Student: The target is NADH:ubiquinone oxidoreductase from Pseudomonas, possibly just one domain of it: MNGVVRFVSVISATMLCASVAHGGSQACTMEGEMTVMGQHIEAKDCVQASDKQPVAKFRSSCEAYANMPVALGGEAGRITYSQTCPENPQGTCLNVNGQGVDFYYYKRTAELLDSTRKGCALSGGTWKE

The starting binder is a nanobody: QVQLVESGGGLVQPGGSLRLSCAASGFDIDFYLMNWYRQVPGQGLEWVTSIGFGFLLLYADSVKGRFTVSRDNPKSTVSLQMNSLKPEDTGVYYCMAVDLNNPGERHWGQGTQVTVSS

Backbone model:
């Protein structure tokens, strides 16, 4: 099975295109875990975007997000696409960089959530609990 | 083409503060894990902090509570605010970027010297 190319590796990821037509609700949830210099981190985070974000850029961002554990020496995270992020986040960073993208967090420890809130504020987002 | 340039290092007394900056060019830092490392005299390279997509901020135990990393993606910069500096924080501080779409690819800056001395 060889010889071809690249194209499709993408494959069965065919479901991806459906969300472009929905008038602007797109979300991806990443779940994973990693160990960084002896620190064990479990993550469940979701990115919510409006129709200001082109579908291709949104999906590339989600795939990049799921590769963060790999960059830290772990395994890729699992991605689930949906129209909206799951309910009951621990907190949300709204309108990151003024781009209509919101981040929702579900499994941060108290220490990590505090630093996430500060990072959100320093980057121009609005923190909501 | 990809470049990282650190600045903001200098000489400071124990207990003082410095703010380092890392300016990125030639790539979109939105898709990168951004990191600070330091080379301490007489020792190897030591990880200091990482700031991931989604504001996952990780710190080495030796700097927790004293250092704060942040990123400003529209300006392609990462900053490291260093407070309550100690002599053991002396070293050359490097910014490092990992391409999350190609995690084997890493880019390093040239470093900025931080000296904490009375």
């Amino acid at each position: 099975m060889n010889g071809v190319v690249r194209f499709v590796s993408v494959i069965s990821a065919t479901m991806l295109c459906a969300s472009v037509a929905h008038g602007g609700s797109q979300a991806c949830t990443m779940e994973g875990e990693m160990t960084v210099m002896g620190q064990h981190i479990e993550a469940k985070d979701c990115v919510q975007a409006s129709d200001k974000q082109p579908v291709a850029k949104f999906r590339s961002s989600c795939e990049a997000y799921a590769n963060m554990p790999v960059a830290l020496g772990g395994e890729a995270g699992r991605i689930t696409y949906s129209q909206t992020c799951p309910e009951n986040p621990q907190g949300t960073c709204l309108n990151v960089n003024g781009q209509g993208v919101d981040f929702y967090y579900y499994k941060r420890t108290a220490e990590l959530l505090d630093s996430t809130r500060k990072g959100c504020a320093l980057s121009g987002g609005t923190w909501k609990e | 083409q990809v470049q990282l340039v650190e600045s903001g290092g200098g000489l400071v007394q124990p207990g003082g503060s410095l703010r380092l900056s890392c300016a990125a060019s030639g790539f979109d830092i939105d898709f990168y894990l951004m990191n600070w490392y330091r080379q301490v005299p007489g020792q190897g390279l030591e990880w200091v902090t990482s700031i991931g997509f989604g504001f996952l901020l990780l710190y080495a135990d030796s700097v927790k509570g004293r250092f704060t990393v942040s990123r400003d993606n529209p300006k392609s910069t990462v900053s490291l605010q260093m407070n309550s500096l100690k002599p053991e924080d002396t070293g050359v501080y490097y910014c490092m970027a990992v391409d999350l779409n190609n995690p084997g690819e890493r880019h390093w800056g040239q470093g900025t010297q931080v000296t904490v001395s009375s």

How does it sit?

Tutor: Every structure and outcome here is computed, not measured. With each chain numbered sequentially, CDR2 makes the broadest contact. Its Phe53 lies against target Tyr65 and Phe103, Phe55 against Val96 and the helix around Cys120, and Leu58 against Val36 and Ile41. CDR1 and CDR3 meet the target helix carrying Ala64 and Met68.

Student: Binder Leu33 touches target Met68, Ala71 and Leu72. What does L33P do?

Tutor: It is predicted to destabilize the complex greatly. Proline keeps only Met68, and CDR2 loses contacts too. The ring probably covers less of this hydrophobic patch and may distort the backbone.

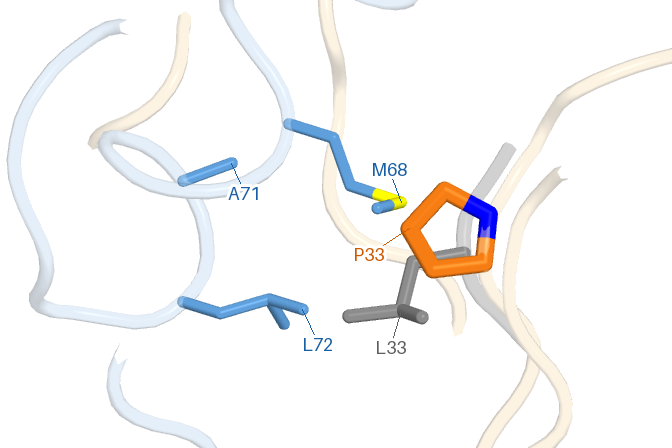
L33P beside target Met68, Ala71 and Leu72, with the old side chain gray, the new one orange and the target blue. Here and below, any dashes link polar atoms that lie close in one sampled model; a bond that most other predictions lack is treated as absent in the text.

Student: And L33K, replacing the same leucine?

Tutor: It scores below the parent sequence. Lysine only grazes target Met68 and Leu72. Its charged tip likely suits this nonpolar surface poorly, so Leu33 stays.

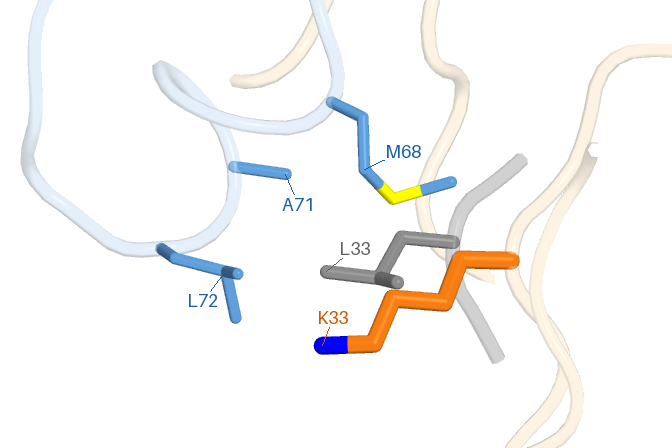
L33K with target Met68, Ala71 and Leu72.

Student: What about L56K+Y59G+L100Y? Binder Leu56 touches target Met34, Met68, Arg108 and Leu112, Tyr59 makes a backbone hydrogen bond to Gln39, and Leu100 meets Ala64, Asn67 and Met68.

Tutor: The variant is far inferior by the score, and no reliable binding arrangement emerges. Lysine near target Arg108 could be unfavorable, but no single swap can be blamed.

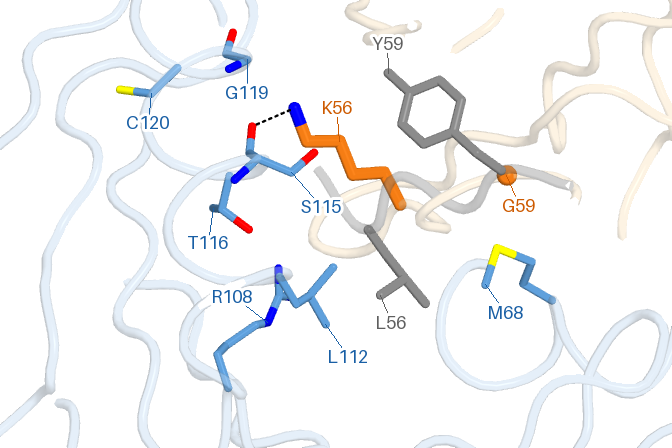
The L56K and Y59G swaps, with target residues including Met68, Arg108 and Leu112.

Student: Take L100P alone. That leucine rests on target Ala64 and Met68, with a backbone hydrogen bond to Asn67.

Tutor: The modelled interface improves, and this becomes the parent sequence. Proline lies against all three residues without that bond, while binder Asn101 gains a hydrogen bond to the backbone of target Ser60. The ring may hold CDR3 in a shape that fits the helix.

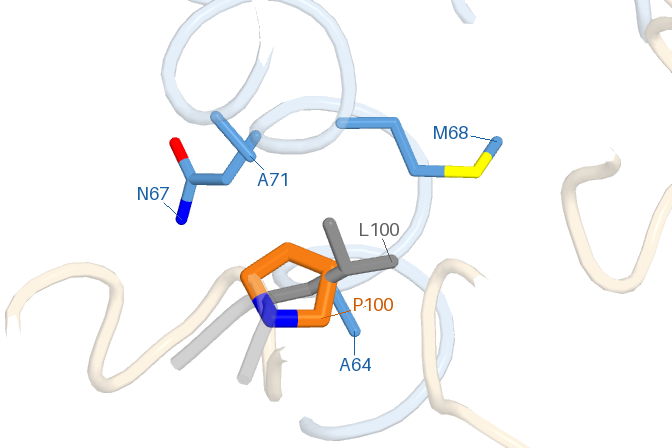
L100P with target Ala64, Asn67, Met68 and Ala71.

Student: Binder Phe53 now contacts target Ala64, Tyr65, Met68 and Phe103. How does F53Y fare?

Tutor: It scores above the parent sequence and is carried forward. Tyrosine keeps Tyr65 and Phe103 and reaches Ser61, while binder Phe55 regains a backbone hydrogen bond to target Thr116. The hydroxyl has no evident bonding partner, so the gain may reflect a subtle reseating of the loop.

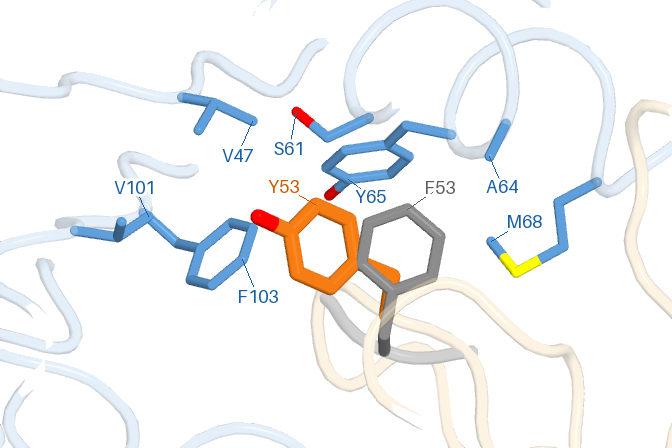
F53Y among target residues including Ser61, Tyr65, Met68 and Phe103.

Student: Binder Leu57 leans on target Ser115. What happens with L57A?

Tutor: The score is essentially unchanged, so the parent sequence stays. Alanine just brushes target Leu112, and binder Phe55 loses some contacts. Leucine's bulk apparently contributes little here.

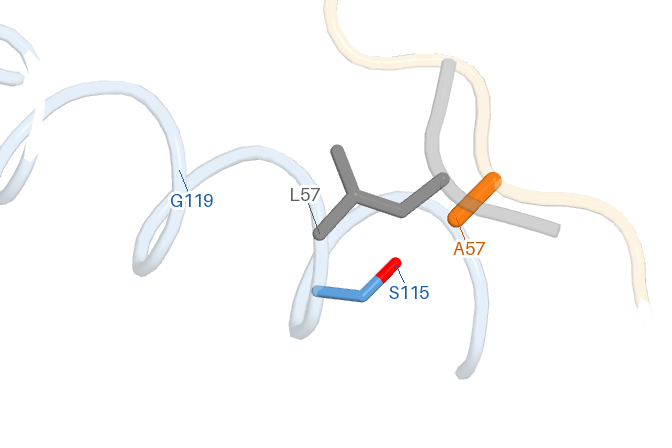
L57A with target Ser115 and Gly119.

Student: Binder Asp30 only skims target Asn97 and Gln99. What about D30P?

Tutor: The modelled interface deteriorates sharply. Proline touches Asn97, but binder Phe31, Tyr53 and Pro74 each lose a contact. It may force an awkward shape on CDR1, and it removes a polar group facing two target amides.

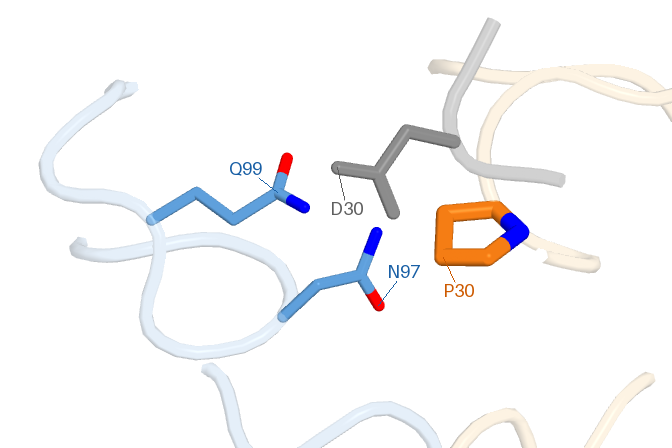
D30P with target Asn97 and Gln99.

Student: And P100A, where the proline lies against target Ala64, Asn67 and Met68?

Tutor: That scores far below the parent sequence. Alanine makes only faint contact with the helix, and binder Asn101 loses its bond to target Ser60. Both leucine and proline offer more nonpolar surface, which probably matters alongside rigidity.

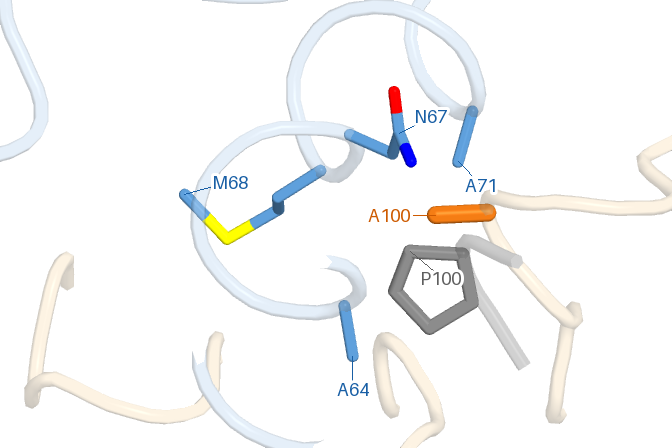
P100A with target Ala64, Asn67, Met68 and Ala71.

Student: Consider L57D+V98F+P100S. Binder Leu57 touches target Ser115, Val98 touches Ala71, and Pro100 sits on the helix at Ala64, Asn67 and Met68.

Tutor: Together they are predicted to destabilize the complex substantially. Yet Asp57 hydrogen-bonds to target Ser115, Phe98 keeps Ala71, and Ser100 bonds to Ala64 and Asn67. Losing the proline is a plausible cause, given P100A, though this variant cannot isolate it. New hydrogen bonds do not guarantee a better design.

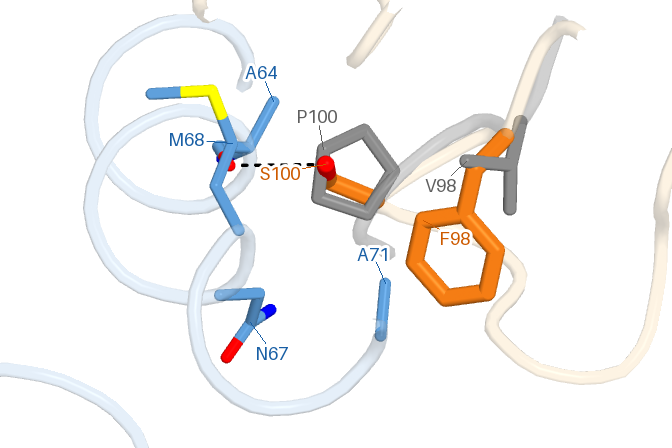
The P100S and V98F swaps, with target Ala64, Asn67, Met68 and Ala71.

Student: Binder Leu58 covers target Val36 and Ile41. What does L58G give?

Tutor: A variant much inferior by the score. Glycine has no lasting contact with the target, and binder Tyr53 loses target Tyr65. The swap likely uncovers a hydrophobic patch and loosens CDR2.

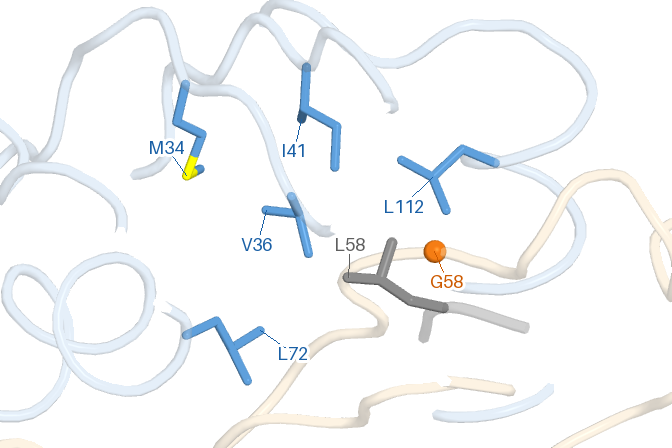
L58G with target residues including Met34, Val36 and Ile41.

Student: How about F55Y+L56T+N101D? Binder Phe55 nestles among target Cys93, Val96, Phe103, Gly119, Cys120 and Ser123. Leu56 touches Met34, Met68, Arg108 and Leu112, and Asn101 hydrogen-bonds to Ser60, Ala64 and Asn67.

Tutor: The modelled interface deteriorates severely. Tyr55 gains a hydrogen bond to target Ser123 but leaves Cys93, Gly119 and Cys120. Thr56 retains only Met68, and Asp101 only Asn67. Unlike asparagine, aspartate cannot donate side-chain hydrogen bonds to backbone carbonyls. Any of these losses could contribute.

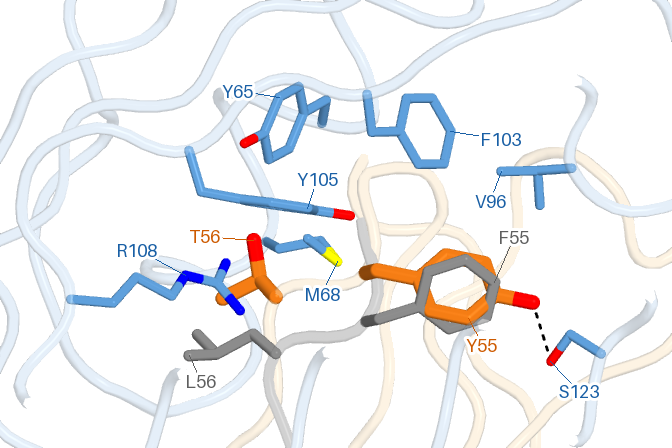
The F55Y and L56T swaps, with target residues including Met68, Val96, Phe103 and Ser123.

Student: And F31Q+L56F+L57E? Binder Phe31 touches target Lys57 and Ser61, Leu56 has those same neighbors, and Leu57 rests on Ser115.

Tutor: This is predicted to stabilize the complex and becomes the parent sequence. Gln31 hydrogen-bonds to target Ser61, Phe56 meets Ile41, Arg108 and Leu112, and Glu57 touches Leu112 while bonding to Ser115. Binder Asp30 also gains a hydrogen bond to target Asn97. Polar groups facing serines and a ring among nonpolar neighbors make chemical sense, but the credit belongs to the set.

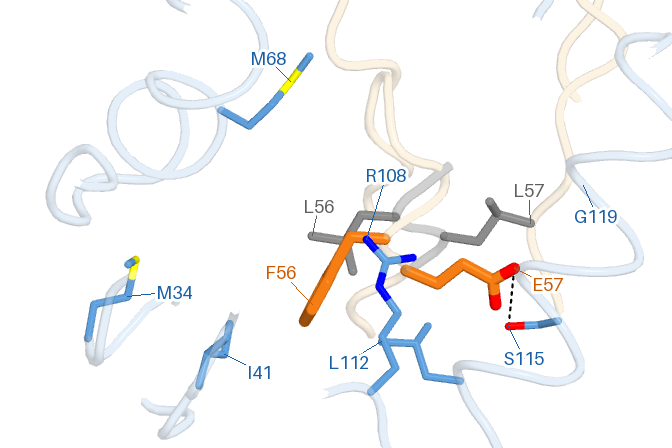
The L56F and L57E swaps, with target residues including Ile41, Arg108, Leu112 and Ser115.

Student: With binder Gln31 bonded to target Ser61, what does Q31Y do?

Tutor: It scores about level with the parent sequence, which is kept. Tyrosine contacts target Ser61 and Ala64 without the hydrogen bond, and binder Asp30 loses target Asn97. Extra surface contact may offset the lost bonds.

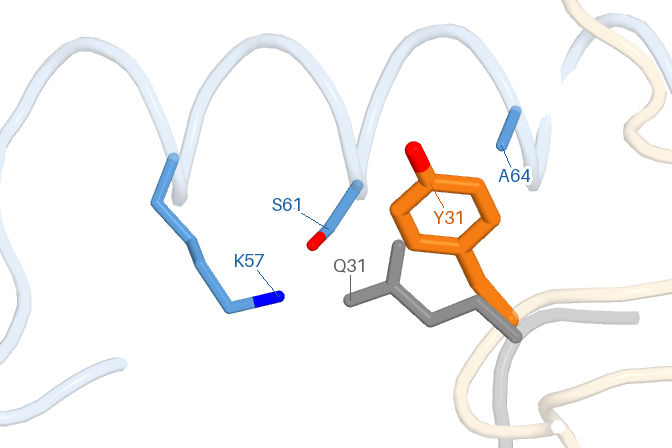
Q31Y with target Lys57, Ser61 and Ala64.

Student: Binder Asp30 now hydrogen-bonds to target Asn97. What about D30E?

Tutor: It is inferior by the score. Glutamate only grazes target Asn97 and Gln99, and binder Asn73 also loses its bond to Asn97. The charge is the same, so the extra length probably misplaces the carboxylate.

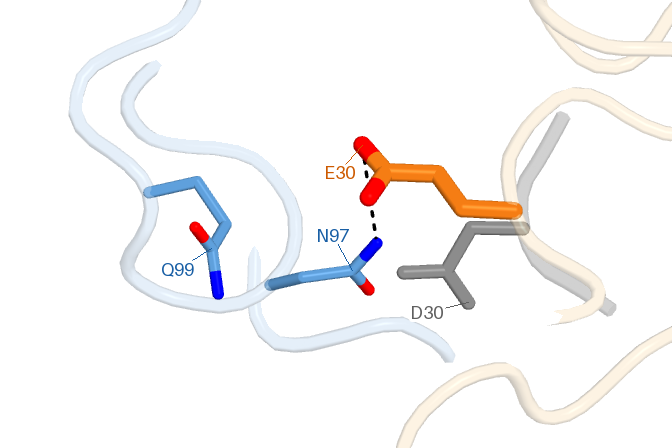
D30E with target Asn97 and Gln99.

Student: Binder Tyr32 makes only glancing contact with target Met68. And Y32M?

Tutor: The score hardly moves, and Tyr32 stays. Methionine's contact with Met68 is just as light. Although a few contacts shift elsewhere, this side chain seems peripheral.

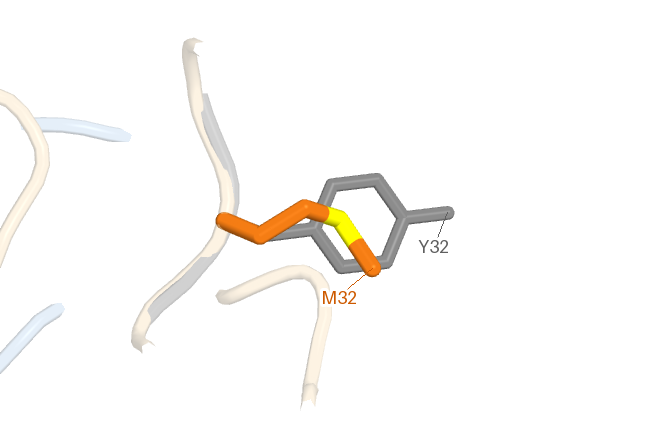
Y32M, with no target residue close enough to be drawn.

Student: Which design is best overall?

Tutor: The one carrying F31Q+F53Y+L56F+L57E+L100P. It scores far above the start, and its interface is predicted with confidence: QVQLVESGGGLVQPGGSLRLSCAASGFDIDQYLMNWYRQVPGQGLEWVTSIGYGFFELYADSVKGRFTVSRDNPKSTVSLQMNSLKPEDTGVYYCMAVDPNNPGERHWGQGTQVTVSS

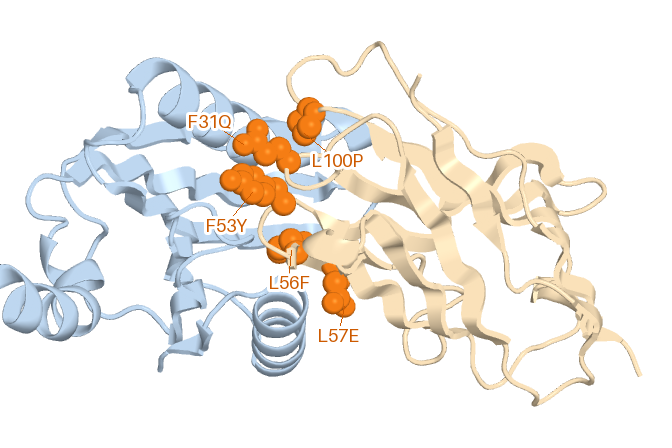
The whole final complex, with the target pale blue, the binder pale orange and the side chains that differ from the start as orange spheres.

Student: So what does this target want from a binder?

Tutor: The predictions favor a largely hydrophobic CDR2 core, with binder Tyr53 against target Tyr65 and Phe103, Phe55 between Val96 and the Cys120 helix, and Leu58 over Val36 and Ile41. On the target's Met68 helix, they favor binder Leu33 and Pro100, with Asn101 supplying hydrogen bonds. Binder Asp30 appears to have the right length for target Asn97. Phe56 and Glu57 are favored as part of a set with Gln31, while the support for Phe55 and Asn101 comes from their contacts and a combined swap.

Binder positions 31, 32 and 57 look more tolerant. The predictions argue against proline at 30 or 33, lysine at 33, glutamate at 30, and stripping the side chain down at 58 or 100.